# Side-chain swaps in a minibinder against an SCP2 domain protein

The target is the SCP2 sterol-binding domain-containing protein from Candidatus Lokiarchaeota archaeon.

Target sequence: MDKTGLVDPKARGFAGLIKSIMEPLNENLEFKEKFKTLDRKFLINASNLNHAAFISVNHGILKVESVPNKPESNLKKKMIGWDGYLSMDSQIFLALAMNRISIVGIGIKWLLRKVKMRGILKLLSLLSIFEFLKN

Starting binder sequence: VAEELLAKLKAKLESIKAQLGPKVSRRQFVIIGFQYTDIFIEQVEEKLKGSGLSKKERKEYVAEVADEFFDEVINVVREVYNSQNQ

The two are predicted to dock like this:
């Protein structure tokens, strides 16, 4: 458990939206079976807003909490302990959720520095979870 | 201005709930709320351009407004999909 006081289980704003979409997966037996061996922590930051969503997936149990994204040091791996990091404008998150942008499009925006990523291989698991939600 | 747009957001979400409730998933409802929030915060920022605020100050204000709007979406989602009668 994070003892820094930065992680808020009562997720607010952007993180709260992510929580509303994702935490119902805890009641989905198909999700729990597919991801029962996954132990990963992700931080996804809406760079134009005030909060990042800290997503923990531990053997089929998913938890979303919020982290204030100011100061930016709050988002450092040493501070929060994420495995994969994704930061982009909230509109890019929306476009992805609406299937108006593909993984290739995300890659292009990464090259244009519109998307920041760390732990890219670890983020493949997060993409699998997002694809599961679309079904 | 923001208060007026927040009331419009709530009214839109309640209308969608009433008309489409059982046909709209939690995920779909949250995405709809996200879309309307995006539209409304652009309107807030546009109205701030005549206010004398710097670009940084406008972005900071819009981010706070977005927090409030997203929190309202979350509240309505809880009312519709968690079946909680408080």
């Amino acid at each position: 458990m994070d003892k820094t006081g930065l992680v808020d289980p009562k997720a607010r704003g952007f993180a709260g939206l992510i929580k509303s979409i994702m935490e119902p997966l805890n009641e989905n037996l198909e999700f729990k079976e597919k991801f029962k061996t996954l132990d990963r922590k992700f931080l996804i930051n809406a760079s134009n807003l005030n909060h990042a969503a800290f997503i923990s997936v531990n053997h089929g149990i998913l938890k979303v909490e919020s982290v204030p994204n100011k100061p930016e040091s709050n988002l450092k791996k040493k501070m929060i302990g994420w495995d994969g990091y994704l930061s982009m404008d909230s509109q890019i998150f929306l476009a992805l959720a609406m299937n108006r942008i593909s993984i290739v499009g995300i890659g292009i925006k990464w090259l244009l520095r519109k998307v920041k990523m760390r732990g890219i291989l670890k983020l493949l698991s997060l993409l699998s979870i997002f694809e599961f939600l679309k079904n | 201005v923001a208060e007026e747009l927040l009331a419009k957001l709530k009214a839109k979400l309640e209308s969608i709930k009433a008309q489409l409730g059982p046909k709209v998933s939690r995920r779909q409802f949250v995405i709809i709320g996200f879309q309307y929030t995006d539209i409304f915060i652009e309107q807030v920022e546009e109205k701030l351009k005549g206010s004398g605020l710097s670009k940084k100050e406008r972005k900071e204000y819009v981010a706070e407004v977005a927090d409030e709007f997203f929190d309202e979406v979350i509240n309505v989602v809880r009312e519709v999909y968690n079946s909680q009668n408080q």

Every structure and effect described here is a computed prediction, not a measurement.

## 1. D38T

Binder D38, on helix 2, lies against target Q91 and hydrogen bonds to it. With threonine here, predicted binding is about the same, and the starting design is kept. T38 still touches Q91 but loses the bond, which therefore seems to contribute little.

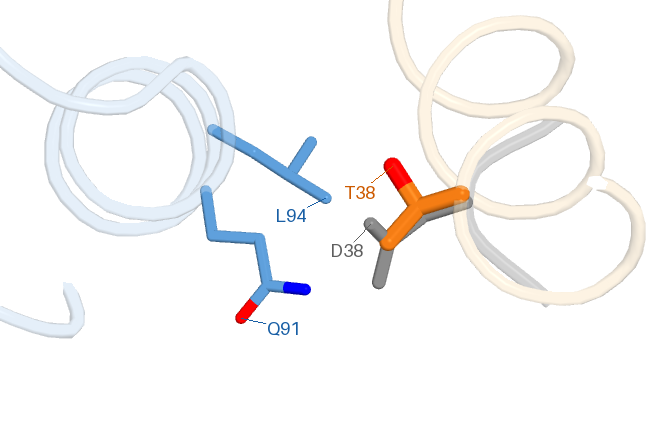
D38T near target Q91 and L94, with the old side chain gray, the new one orange and target residues blue. Dashes in these pictures mark polar contacts in a single prediction; a bond that most other predictions lack is treated as absent in the text.

## 2. R26I+R27F

On helix 2, R26 rests on target P24, while R27 hydrogen bonds to the backbone of target A97. The variant is predicted to bind far more weakly. I26 only grazes the target, and F27 meets target I21 without bonding to A97. Hydrophobic groups may be poor substitutes for these long polar side chains, though either swap could be responsible.

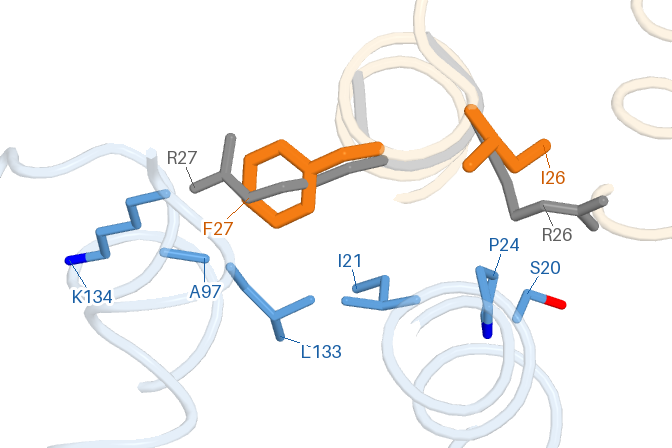
R26I+R27F with target S20, I21, P24 and A97.

## 3. F34L+E68T

F34, on helix 2, sits against target L17, S90 and L94, whereas E68, on helix 3, just brushes target R12. Predicted binding weakens sharply. L34 retains only target L94, and T68 makes no lasting contact. The missing aromatic ring is the likelier cause, although the swaps are not separated.

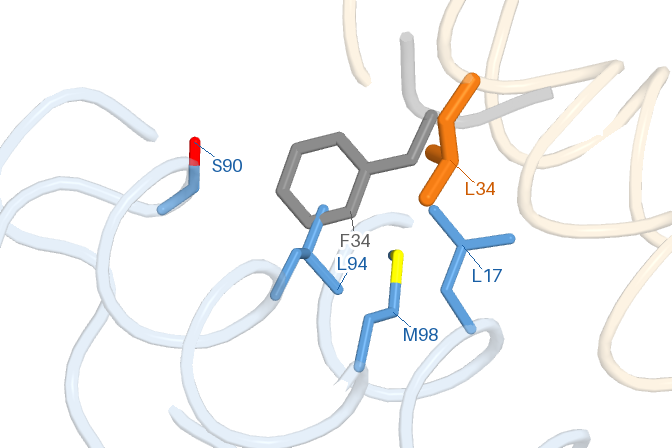
F34L among target L17, S90, L94 and M98.

## 4. R27S+F70Y

R27 bonds to the target's A97 backbone, and F70, on helix 3, covers target G13, F14, L17 and L49. This pair is predicted to bind much more weakly. S27 scarcely reaches the target, Y70 keeps the same neighbours, and binder E64 and D67 lose their bonds to target N50. The shorter side chain, the cost of burying a hydroxyl, or both could explain this.

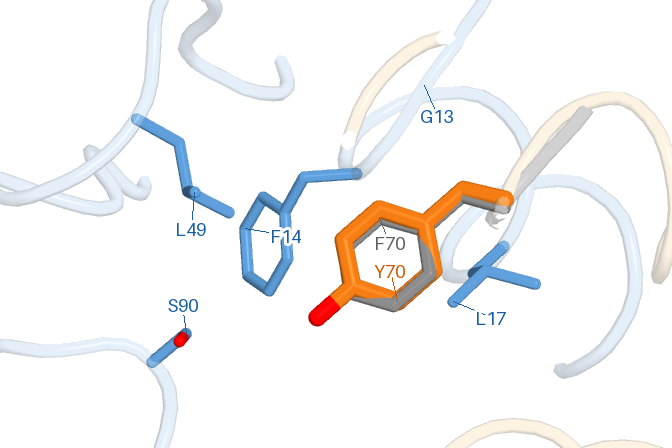
F70Y beside target G13, F14, L17 and L49.

## 5. D67L

D67, on helix 3, touches target R12 and hydrogen bonds to target N50 and H51. The leucine variant is predicted to bind far more weakly. Its placement on the target is too uncertain to give new contacts. Leucine's side chain cannot form hydrogen bonds, so a polar anchor is probably lost.

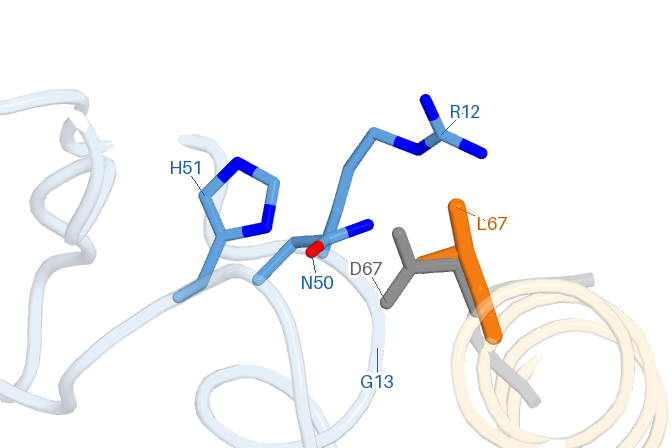
D67L with target R12, G13, N50 and H51.

## 6. I31Y

I31, on helix 2, contacts target A97. With tyrosine, the design is predicted to bind more weakly. Y31 reaches target I21, A97 and M98, but binder R26, R27 and Q35 lose their contacts with target P24, A97 and L94, respectively. The larger ring appears to gain its contacts by displacing its neighbours.

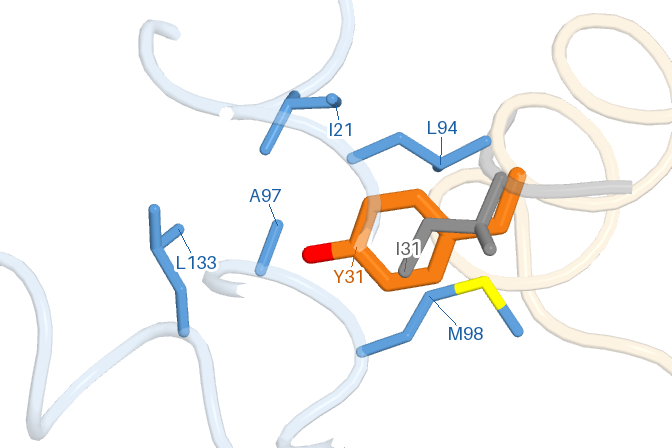
I31Y near target I21, A97 and M98.

## 7. D71Y+I74H

On helix 3, D71 forms a salt bridge with target R12 and bonds to the target's G13 backbone, while I74 lies on target G16 and L17. Much weaker binding is predicted. Y71 merely skims target K10, and H74 hydrogen bonds to target G16 and S20 but leaves L17. The new bonds apparently cannot repay the combined polar and hydrophobic losses.

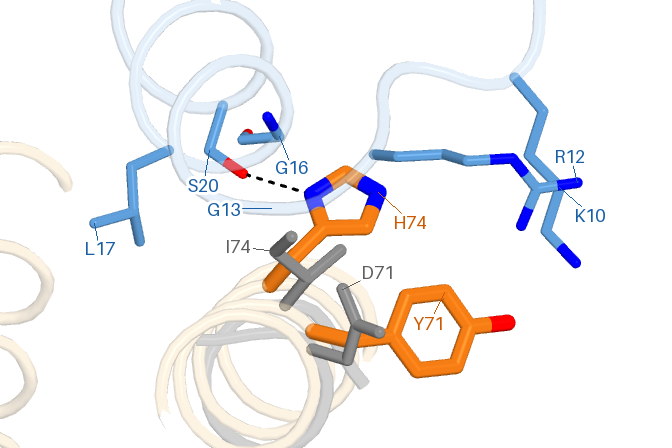
D71Y+I74H with target K10, R12, G13, G16, L17 and S20.

## 8. F34W

Binder F34 contacts target L17, S90 and L94. The tryptophan variant is predicted to bind more tightly and becomes the best design so far. W34 spans target F14, L17, F93 and L94, while binder R27 gains target I21 and binder I31 gains target M98. The broader ring probably fills this hydrophobic patch more completely, consistent with the setback when the smaller leucine is present.

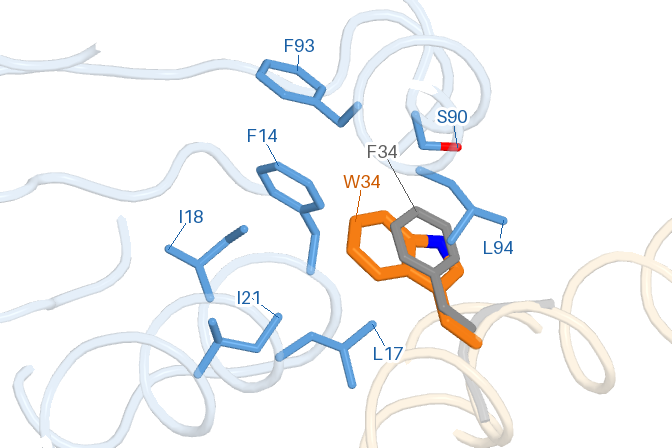
F34W among target F14, L17, F93 and L94.

## 9. R26N+F70V

In the design now carrying W34, R26 touches target P24, and F70 covers target G13, F14, L17 and L49. The two swaps are predicted to weaken binding greatly. N26 bonds to the target's S20 backbone, but V70 falls short of target F14 and L49. An underfilled hydrophobic patch is plausible, though R26N may share the blame.

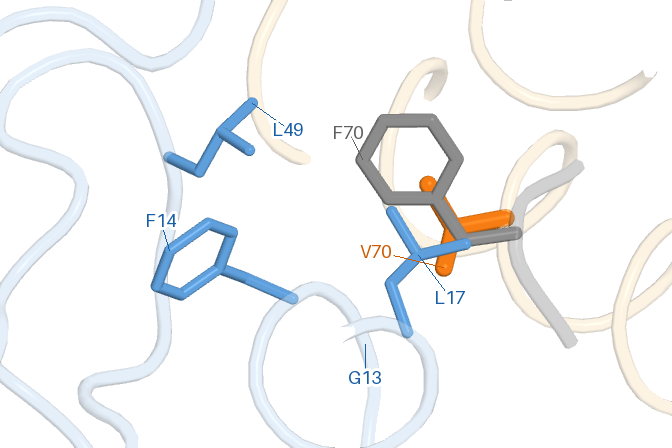
F70V beside target G13, F14, L17 and L49.

## 10. V1G+E64D

V1, at the binder's N-terminus, has no persistent target contact, and E64, on helix 3, hydrogen bonds to target N50. This variant is predicted to bind more tightly, so both swaps join F34W in the best design so far. G1 also lacks a steady contact, and D64 keeps the bond. A shorter acid might hold it with less loss of flexibility, but the contacts neither explain the gain nor assign it to one swap.

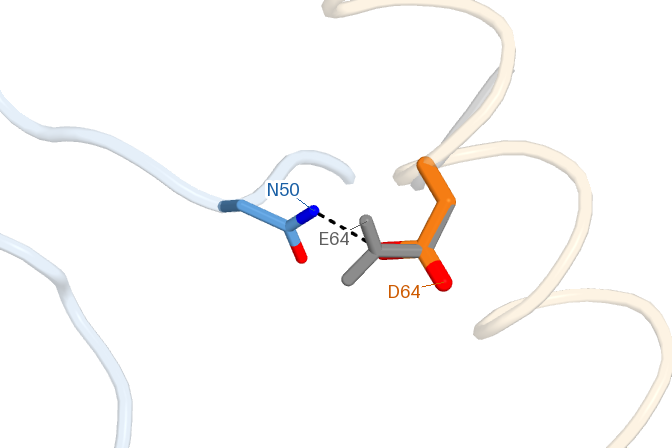
E64D next to target N50.

## 11. R27F

R27 now leans on target I21 as well as bonding to the target's A97 backbone. With phenylalanine, the binder is predicted to bind more weakly than the best design so far. F27 preserves the I21 contact but cannot donate the hydrogen bond, which suggests that the bond matters, although nearby contacts also shift.

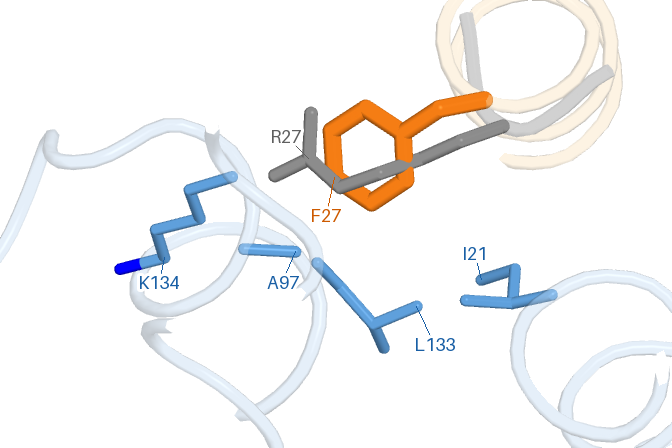
R27F with target I21, A97, L133 and K134.

## 12. I74V

I74 lies on target G16 and L17. Shortening it to valine leaves predicted binding essentially unchanged, and the swap is not kept. V74 touches the same residues, so isoleucine's extra carbon seems dispensable.

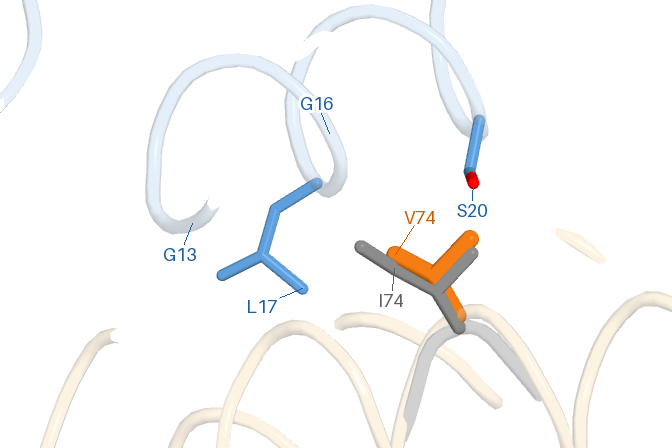
I74V near target G13, G16, L17 and S20.

## 13. R27W+Q35V

R27 engages target I21 and A97, and Q35, also on helix 2, rests against target L94 and M98. The result is predicted to bind far more weakly. W27 touches target I21, A97 and L133 without the backbone bond, and V35 keeps only M98. Losing that bond may again be costly, and the shorter reach at position 35 may add to the cost.

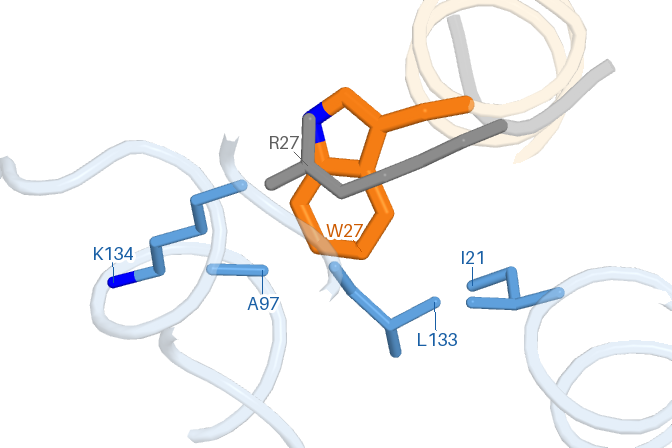
R27W beside target I21, A97, L133 and K134.

## 14. V30H+I74V

V30, on helix 2, contacts target L17 and I21, and I74 contacts target G16 and L17. Predicted binding stays about level, and neither swap is adopted. H30 keeps valine's partners and adds a hydrogen bond to target S20, while V74 touches L17 and S20. Losses elsewhere, between binder I31 and target A97 and between binder V73 and target L17, may offset the gains.

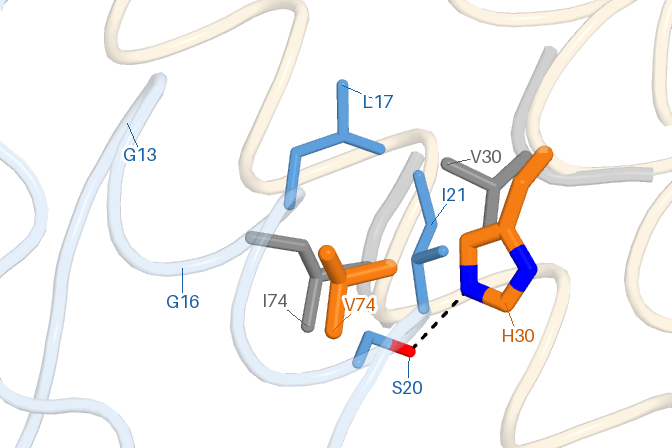
V30H+I74V with target G16, L17, S20 and I21.

## 15. V30H

Here V30, which sits on target L17 and I21, is swapped alone. The variant is predicted to bind about as tightly as the best design so far, which stands. H30 again bonds to target S20, while binder R26, I31 and V73 lose touch with target P24, A97 and L17, respectively. This looks like an even trade of packing for a polar bond.

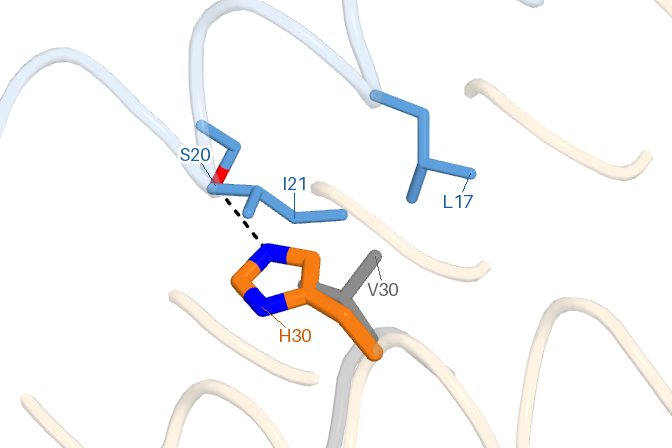
V30H near target L17, S20 and I21.

## 16. K59D

K59, on helix 3, makes no stable contact with the target. Reversing its charge has no clear effect on predicted binding and is not carried forward. D59 makes none either, so the position probably lies outside the interface.

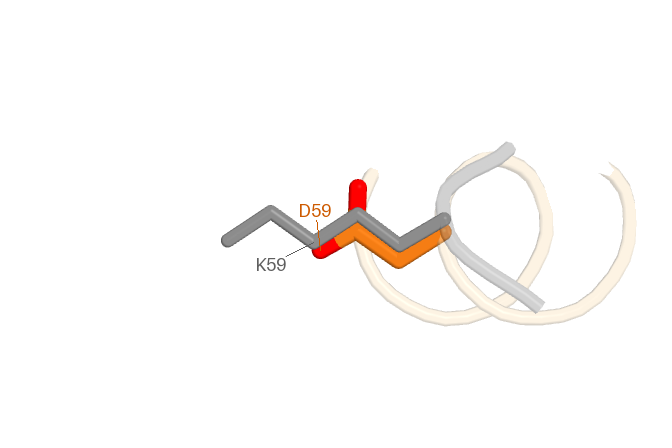
K59D, with no target residue close enough to be drawn.

## 17. I31V

I31 touches target A97 and M98. Valine gives much the same predicted binding, and isoleucine stays. V31 keeps only M98, suggesting that this position accepts a little less bulk more readily than a large ring.

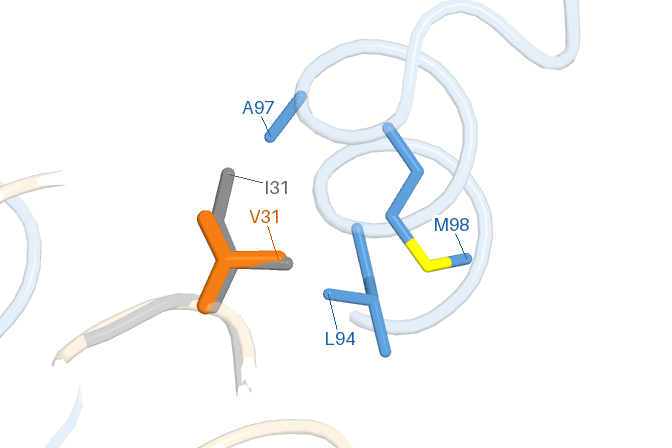
I31V with target L94, A97 and M98.

## The final design and what the target favors

The best design overall carries V1G+F34W+E64D. It is predicted to bind more tightly than the start, with a confidently modelled interface.

Final sequence: GAEELLAKLKAKLESIKAQLGPKVSRRQFVIIGWQYTDIFIEQVEEKLKGSGLSKKERKEYVADVADEFFDEVINVVREVYNSQNQ

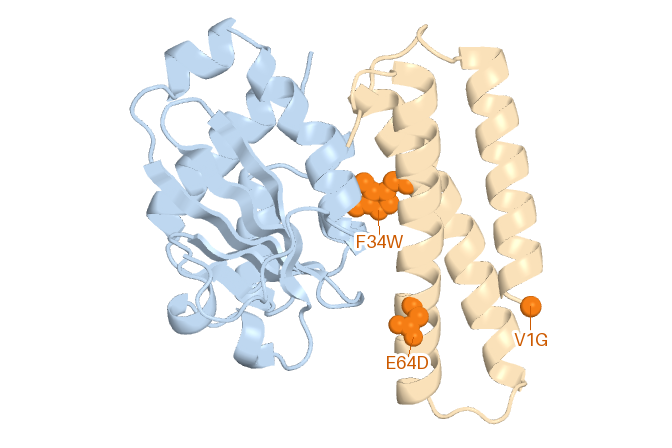
The final complex, with the target pale blue, the binder pale orange and side chains that differ from the start as orange spheres.

The predictions favor a hydrophobic centre built from binder helices 2 and 3 around target F14, L17 and L94. Binder position 34 does best with tryptophan, the only single swap to tighten predicted binding. Phenylalanine is the safest choice at 70, although its replacements appear only in pairs. Compact side chains suit the surrounding positions: isoleucine or valine at 31 and 74, and valine or histidine at 30.

Around this centre, the predictions favor specific polar partners. The clearest cases are binder D67 with target N50 and H51, and binder R27 with the target's A97 backbone. Paired swaps give less direct support for binder D71 opposite target R12, for binder D64 opposite target N50, and for keeping binder R26 and Q35. Binder positions 38 and 59 tolerate the swaps tried.

The changes to avoid are hydrophobic replacements for the polar anchors, a bulky ring at 31 and, probably, smaller side chains at 34 and 70. In these predictions, an added contact brings no benefit when established ones are given up to make it.